Fitting an antibody to a RelE/ParE family toxin

How do you grip a surface that water already suits so well? Our target, a bacterial RelE/ParE family toxin from a type II toxin-antitoxin system, offers a largely helical site rich in charged and polar side chains, and a binder must repay the cost of stripping their water away. Ours is an antibody Fv. The structures, and the direction of every change in binding, come from computation and have not been checked by measurement.

The target: MEIRRYTTASGRCPVDEYLDRLQKEERAEVIAVLESLSREGLKTPLVSMRHIDGKLWELRISRTRIFYVVVFGNAMVLLHAYKKQGQKAPHGKIRTALQRMADALT

The starting antibody: VH: EVQLVQSGAEVKKPGSSVKVSCKASGYTSSIAADSWVRQAPGQGLEWMGEIIPSIDTTYYAQKFQGRVTITADESTSTAYMELSSLRSEDTAVYYCAREDFSAVSLTYWGQGTLVTVSS VL: NFMLTQPHSVSESPGKTVTISCTRSSGNIGDYSVQWYQQRPGSAPTTVIYRNKHRPSGVPDRFSGSIDSSSNSASLTISGLKTEDEADYYCQSSDDDSSYVVFGGGTKLTVL

Modelled complex:
């Protein structure tokens, strides 16, 4: 499975910027799960994920949450990331992910 | 294209409520929000909130939380905004707008509804 | 929460170029898209720029948008000014928290 990351119109990668702000051990854990997804796809037992709406899904890795969409050609586009602070995804994070998904699918 | 037609102008007393409707016609994208924006006389645009029907979720600006209720009736393609506890400062033109999430833009606008709260 | 700050007014002669600024008070201007709306008196706003730099169909190519990370700002540039460009202009952006849609204060463009 190819792992792609959403790039804003200005050329920035918000998921990479989020990962850069993590402590070294937590970042290494997230990267290891993403590498397992790349090699083994969604069948890997290391992945916890939740359906949000339509094609929008959420990876759950420790306290990290990453919104994604799977596109044709067996590719996963990482849209938006945040650190869990409650039991539910905050409405603003979901709204941002929906906008980025709509952009990525065009 | 999408066309948005709003209900007519209203004159209200302080302390009452107003409910403005917005009927959509034409094509709509699969991911869109029905937003409400107001503009007081001589003032700028102020976003009030929106409903995203596909996720059954409503978002409100903090300033209006508790006073505004936004709903949609998909069977009639009509969105509604209700503002309660009206004050003279609520005198404004109220717009509905359809946000196209792929463009990240309020792409389609209604004609506006003037709500006058008696001074 | 954040604010978008625009100049209250700008003016320029027909045929010249004007730039309207939009400065973000907190967060990075490049993290979320910037839109620009034109509003003529008595009319609803219309989109002239979306996602920082893209023009909707029917908007002349003399309208352009940009962002500048160093000043944390966006700009709307209108070249070859025409009298029909006289209007109010609003920038708009968002965050992923509670500021879902935020407008700038608006800029009145006068074409002398």
């Amino acid at each position: 499975m190819e792992i792609r990351r959403y790039t804003t119109a200005s050329g920035r990668c918000p998921v990479d910027e989020y990962l850069d702000r993590l402590q070294k051990e937590e970042r290494a854990e997230v990267i290891a799960v993403l590498e397992s997804l790349s090699r083994e796809g969604l069948k890997t037992p290391l992945v916890s994920m939740r359906h949000i709406d339509g094609k929008l899904w959420e990876l759950r890795i420790s306290r990290t949450r990453i919104f994604y969409v799977v596109v044709f050609g067996n590719a996963m586009v990482l849209l938006h990331a945040y650190k869990k602070q409650g039991q539910k995804a905050p409405h603003g994070k979901i709204r941002t992910a929906l906008q980025r998904m709509a952009d990525a699918l065009t | 294209e999408v066309q948005l037609v709003q209900s007519g102008a209203e004159v209200k007393k302080p302390g009452s409520s107003v409910k403005v409707s917005c009927k959509a016609s034409g094509y709509t994208s699969s991911i869109a929000a029905d937003s409400w924006v107001r503009q007081a006389p001589g003032q700028g645009l102020e976003w009030m909130g929106e409903i995203i029907p596909s996720i059954d979720t409503t978002y409100y600006a903090q300033k209006f939380q508790g006073r505004v209720t936004i709903t949609a009736d998909e069977s009639t393609s009509t969105a509604y905004m209700e503002l309660s506890s009206l004050r003279s400062e609520d005198t404004a033109v109220y717009y509905c707008a359809r946000e196209d999430f792929s463009a990240v833009s309020l792409t389609y606008w209604g004609q506006g509804t003037l709500v006058t709260v008696s001074s | 929460n954040f604010m978008l700050t625009q100049p209250h007014s700008v003016s320029e002669s027909p045929g010249k170029t004007v730039t309207i600024s939009c400065t973000r008070s907190s967060g990075n201007i490049g993290d979320y898209s910037v839109q620009w709306y034109q509003q003529r008196p008595g009319s609803a706003p219309t989109t002239v720029i979306y996602r920082n730099k893209h023009r909707p169909s029917g908007v002349p190519d003399r309208f352009s948008g940009s962002i500048d990370s160093s000043s944390n700002s966006a700009s709307l540039t209108i070249s070859g000014l025409k009298t029909e460009d006289e209007a109010d202009y609003y920038c708009q952006s968002s965050d992923d928290d509670s500021s879902y849609v935020v407008f700038g204060g608006g800029t009145k463009l006068t074409v002398l």

H: and L: mark the antibody's heavy and light chains, each numbered sequentially; unprefixed residues are the toxin's. Each mutant is built on, and compared with, the best design so far, the incumbent.

We begin with L:G30W and L:V101Y. Judged against the incumbent, this mutant's predicted hold is looser. In CDR-L1, the backbone of L:Gly30 hydrogen-bonds to Thr8 and Ser10, while L:Val101 only grazes Arg95. Tryptophan may crowd that close backbone approach, but the mutant cannot be placed reliably, and either mutation could be responsible.

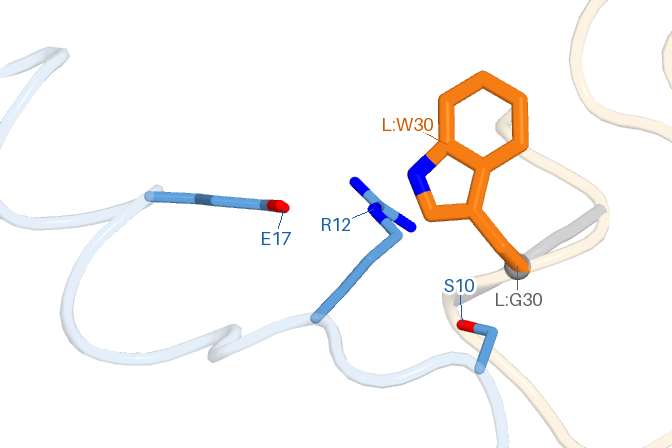
L:G30W overlaid on the earlier pose near Ser10, Arg12 and Glu17, with the old side chain gray, the new one orange and target residues blue. The close-ups each come from a single predicted structure, whose polar contacts are dashed; the text follows the consensus of the predictions, so the two can differ.

H:S102Y is predicted to leave affinity about the same. Serine and tyrosine both rest against Ala102, so the ring finds no new partner. Nearby, H:Glu50 gains a hydrogen bond to His91 as H:Tyr59 loses one. We keep the serine.

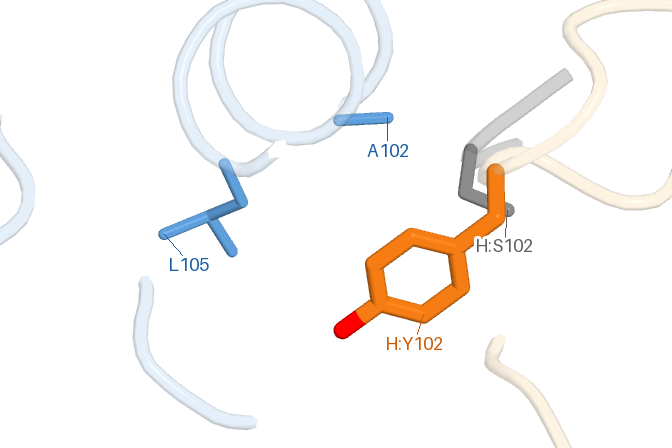
H:S102Y beside Ala102 and Leu105, with the old binder overlaid on the new pose.

Once H:T57H and L:D96W are introduced, the modelled interaction weakens sharply. H:Thr57 has no steady partner, but L:Asp96, in CDR-L3, hydrogen-bonds to His80 and forms a salt bridge with Lys93. Losing that carboxylate is the likelier cause, though there is no trustworthy pose to check.

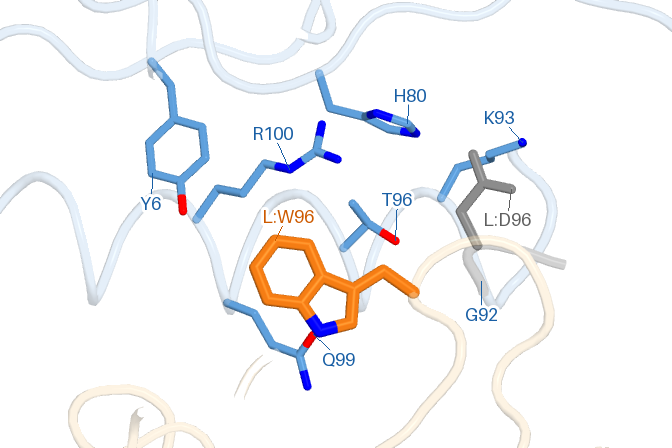
L:D96W among His80, Gly92, Lys93 and Thr96.

In the L:R51Y mutant, the computed hold is weaker. The CDR-L2 arginine forms a salt bridge with Asp103. Tyrosine instead hydrogen-bonds to Tyr6 and lies against Gln99 and Asp103, while the pose shifts and H:Ile55 leaves Asp53 and Leu98. Here the new contacts apparently fail to repay those losses.

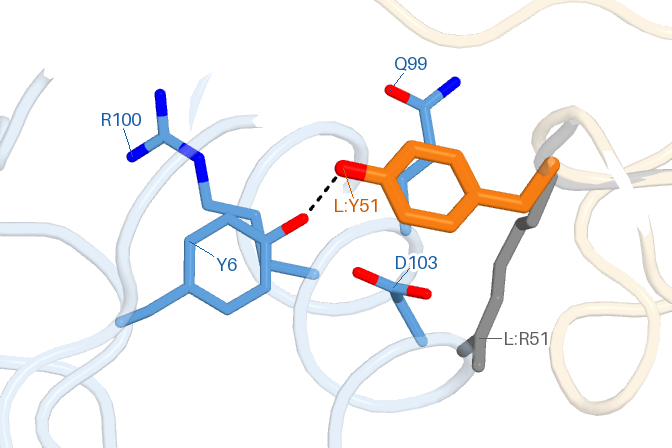
L:R51Y near Tyr6, Gln99 and Asp103, with the old binder overlaid on the new pose.

H:F101Y with H:S102E appears detrimental to predicted binding. In CDR-H3, H:Phe101 covers Leu98 and Gln99, and H:Ser102 meets Ala102. A hydroxyl beside leucine, or an acid near Asp103, could be unwelcome, but the mutant's placement is uncertain.

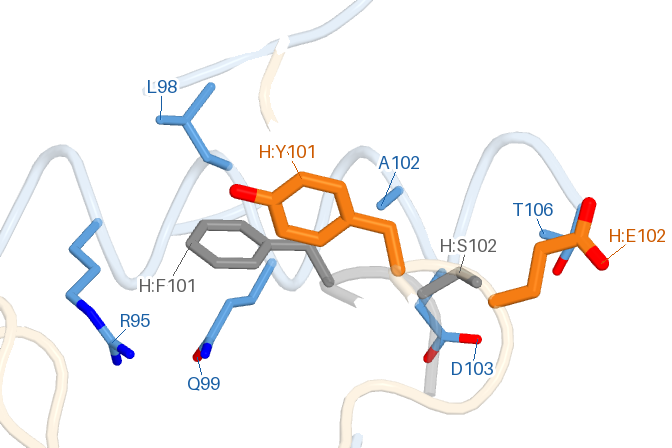
H:F101Y and H:S102E overlaid on the earlier pose near Leu98, Gln99, Ala102 and Asp103.

With H:S54G and H:S102N, the predicted hold is looser than the incumbent's. H:Ser54 merely brushes Asp53, and H:Ser102 sits against Ala102. No dependable pose emerges, and these modest contacts do not explain the loss.

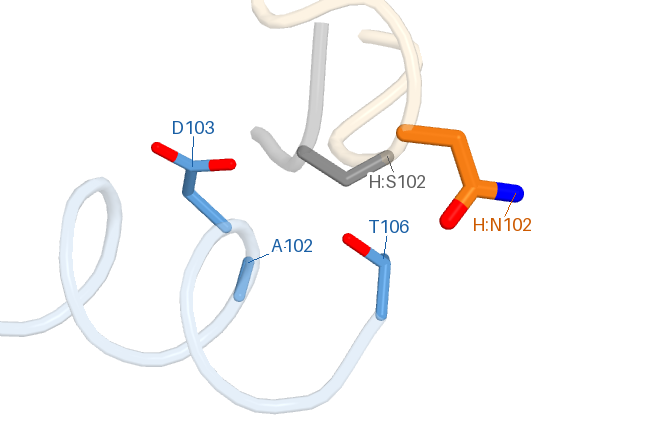
H:S102N overlaid on the earlier pose near Ala102, Asp103 and Thr106.

The H:T57S mutation boosts predicted affinity and gives us a new incumbent. Threonine at this CDR-H2 position has no lasting contact, whereas serine hydrogen-bonds to His91. Both carry a hydroxyl, so shedding the methyl group plausibly lets it reach the histidine. The pose shifts too: H:Glu50 gains a hydrogen bond to His91, and H:Tyr59 gives up its bond to that residue's backbone.

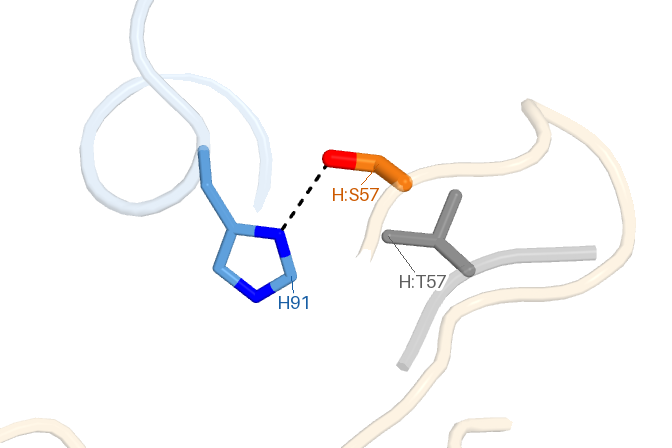
H:T57S beside His91.

Once H:E50Q and H:S102L are introduced, the computed interaction weakens greatly, leaving no reliable pose. H:Glu50 bonds to His91 and pairs with Arg95, while H:Ser102 now scarcely reaches Ala102. Glutamine keeps glutamate's shape without its charge, so the lost salt bridge is the natural suspect.

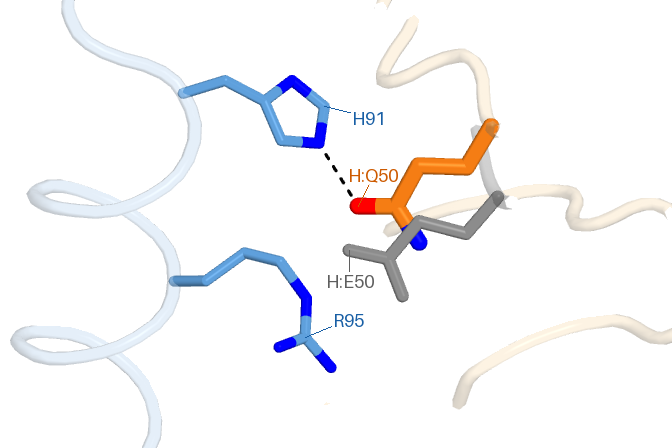
H:E50Q beside His91 and Arg95.

In the mutant carrying H:I31D and H:I51S, the predicted hold is stronger, and both are carried forward. H:Ile31, in CDR-H1, leans on Asp53 and Leu98; aspartate gives that up and puts a like charge near Asp53. H:Ile51 has no steady target contact, and neither does its replacement. The contacts do not explain this gain.

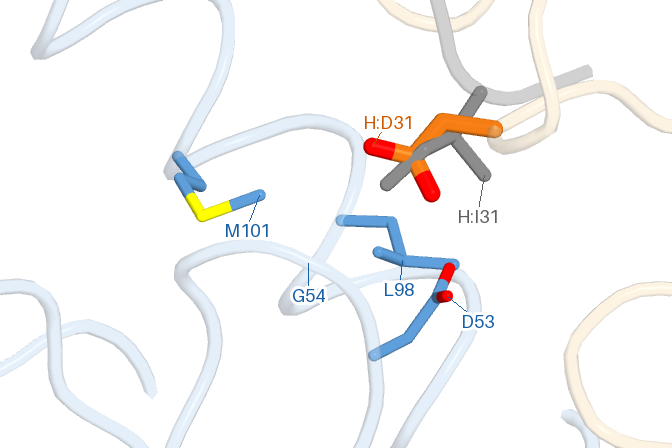
H:I31D near Asp53, Gly54, Leu98 and Met101.

H:S57D with H:E99R appears harmful to modelled binding. H:Asp57 preserves the hydrogen bond to His91. But H:Glu99, in CDR-H3, forms a salt bridge with Arg95 and a hydrogen bond with Gln99, and arginine keeps neither. Reversing the charge near Arg95 probably accounts for much of the loss.

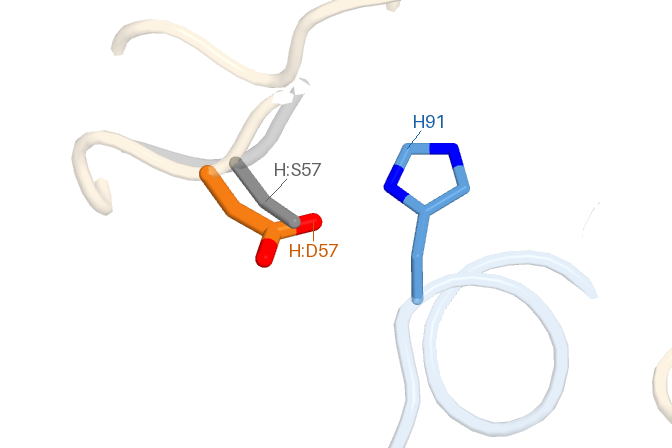
H:S57D beside His91.

Next come H:A33N and H:S57T. Against the incumbent, the predicted hold is far looser. H:Asn33 gains a hydrogen bond to Asp53 where alanine had no partner, but H:Thr57 abandons His91 for contact with Lys88. The pose shifts, and H:Ile52 leaves His91 and Arg95. This fits the earlier preference for serine, although the asparagine may contribute.

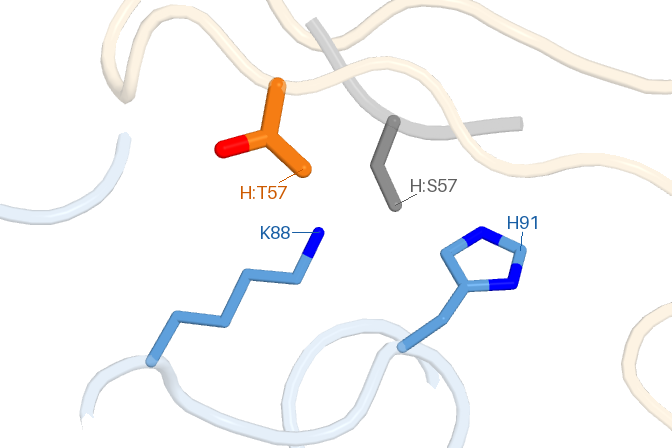
H:S57T near Lys88 and His91.

Together, H:F101T and L:Y32N compromise predicted affinity. The ring of H:Phe101 spans Arg95, Leu98 and Gln99, and threonine holds none of them. L:Tyr32 rests on Thr96, which asparagine only skims. Both replacements seem too small to cover the helix as the rings do.

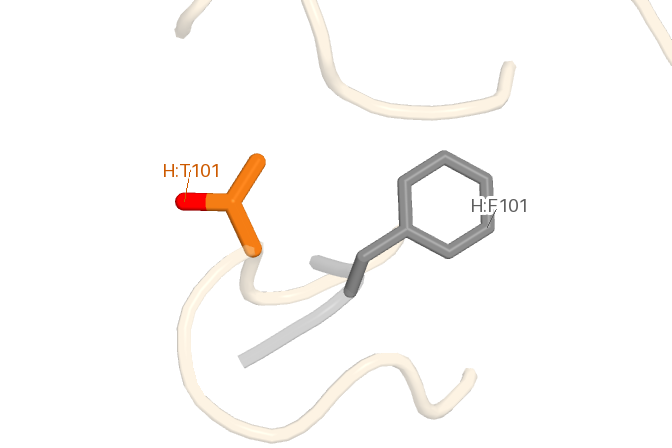
H:F101T, with the old binder overlaid on the new pose and no target residue close enough to draw.

Once H:S57M and L:D96G are introduced, the modelled interaction weakens severely. Methionine lacks the hydroxyl that bonds to His91, and glycine has no side chain to offer His80 or Lys93. Either loss could matter, and the mutant settles into no convincing pose.

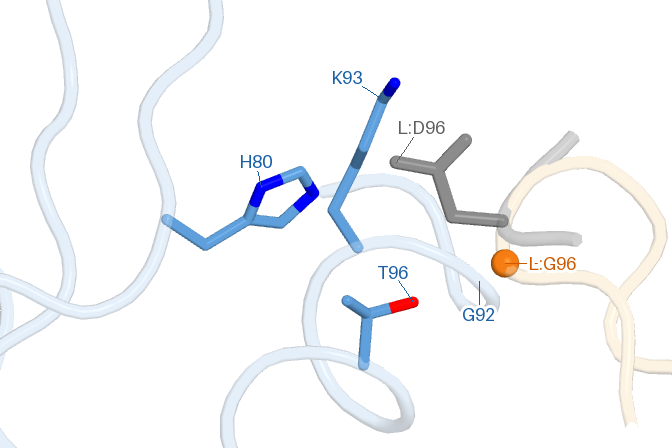
L:D96G near His80, Gly92, Lys93 and Thr96.

In the mutant with L:R51Y and L:Y100V, the computed hold is stronger, making it the incumbent. L:Tyr51 again hydrogen-bonds to Tyr6, but this time the arginine it replaces touches Asp103 without a salt bridge, so there may be less to lose. In CDR-L3, L:Val100 surrenders the hydrogen bonds to Gly92 and Arg95, keeping only glancing contact. Elsewhere, H:Ile55 reaches Ile52 and the backbone of H:Asp56 bonds to Lys88. The smaller valine may let the interface resettle, but we cannot assign the credit.

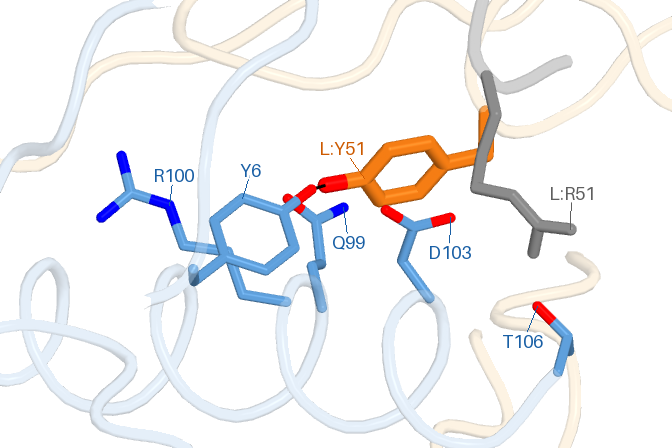
L:R51Y near Tyr6, Gln99, Arg100 and Asp103.

L:S33P with L:Y51R appears beneficial to predicted binding, and both are kept. L:Ser33 hydrogen-bonds to Gln99, whereas proline lays its ring against it and may stiffen CDR-L1. The returning arginine trades the Tyr6 bond for a salt bridge with Asp103, and H:Ile52 gains contact with Arg95 and Leu98. The gain belongs to the pair.

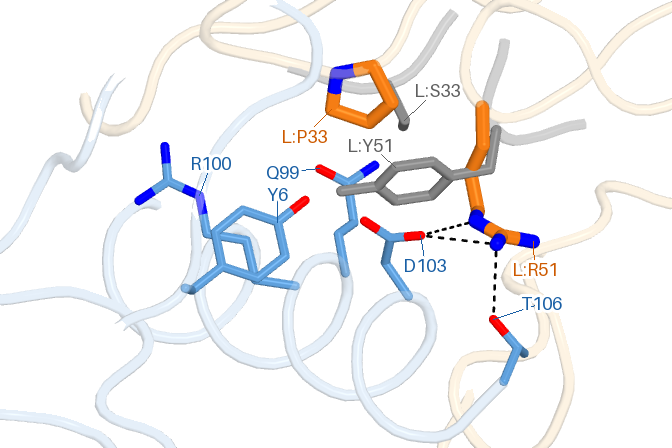
L:Y51R and L:S33P near Tyr6, Gln99 and Asp103.

With H:E50R and L:D31S, the predicted hold is far looser than the incumbent's. H:Glu50 pairs with Arg95, and L:Asp31 with Arg12. Both acids disappear, and one becomes a positive charge that would likely repel Arg95, though the mutant's geometry remains unresolved.

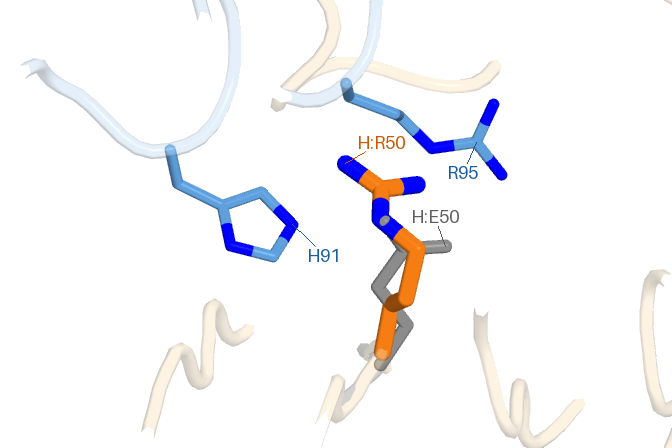
H:E50R overlaid on the earlier pose beside His91 and Arg95.

L:G30Q and L:D96Q together badly compromise computed affinity. L:Gln30 touches Ser10 but loses glycine's backbone bond to Thr8. L:Gln96 loses the His80 hydrogen bond and the Lys93 salt bridge. Neighbouring L:Asp97 takes up Lys93, apparently without making up the difference.

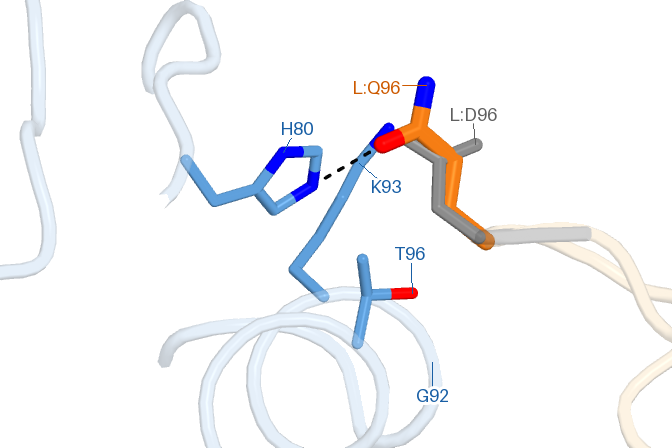
L:D96Q near His80, Gly92, Lys93 and Thr96.

Once H:T58Q and L:N28E are introduced, the predicted interaction persists essentially unaltered, and the incumbent stays. H:Gln58, like threonine, hardly meets His91. L:Glu28 turns a faint contact with Arg12 into a salt bridge, perhaps gaining only what it costs to shed water.

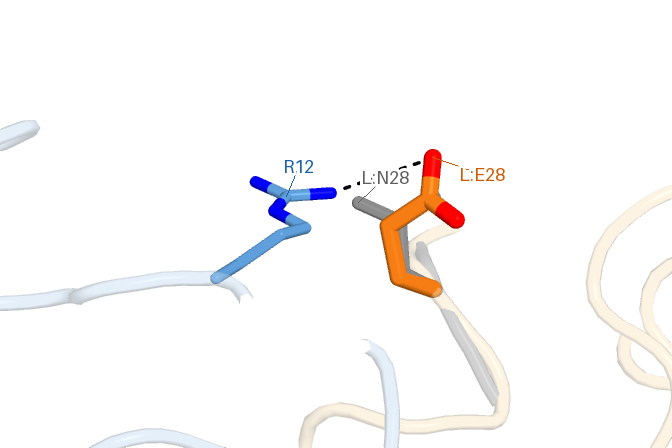
L:N28E beside Arg12.

The best design of the series therefore carries H:I31D, H:I51S, H:T57S, L:S33P and L:Y100V. It is predicted to bind far better than the start, and its interface is modelled with confidence.

Its sequence: VH: EVQLVQSGAEVKKPGSSVKVSCKASGYTSSDAADSWVRQAPGQGLEWMGESIPSIDSTYYAQKFQGRVTITADESTSTAYMELSSLRSEDTAVYYCAREDFSAVSLTYWGQGTLVTVSS VL: NFMLTQPHSVSESPGKTVTISCTRSSGNIGDYPVQWYQQRPGSAPTTVIYRNKHRPSGVPDRFSGSIDSSSNSASLTISGLKTEDEADYYCQSSDDDSSVVVFGGGTKLTVL

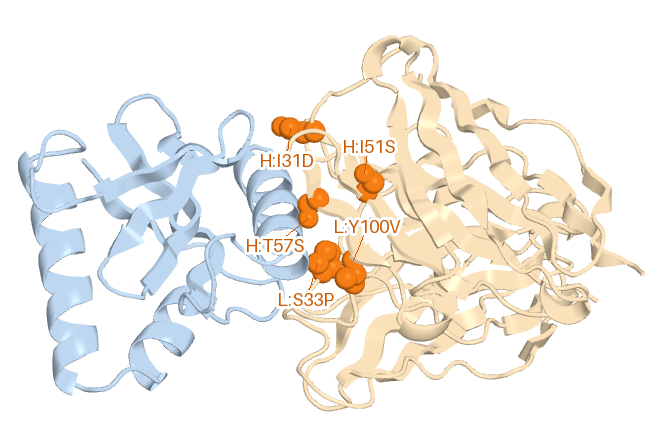
The whole final complex, with the target pale blue, the binder pale orange and side chains that differ from the start as orange spheres.

So what does this toxin want? The predictions favor well-placed acids facing its basic residues: H:Glu50 and H:Glu99 at Arg95, L:Asp96 at Lys93 and His80, and L:Asp31 at Arg12. In the other direction, L:Arg51 answers Asp103. They favor a small hydrogen-bonding side chain, H:Ser57, beside His91. Along the helix they favor the rings of H:Phe101 and L:Tyr32, accompanied by compact nonpolar residues such as H:Ile52, L:Pro33 and L:Val100, while L:Gly30 brings the backbone close to Thr8.

They disfavor neutralizing or reversing those acids, shrinking those two rings, or adding bulk at L:Gly30, although these lessons rest on paired mutations. And they give no automatic reward for a larger side chain or an extra salt bridge: a new contact has to be weighed against what the rest of the interface gives up.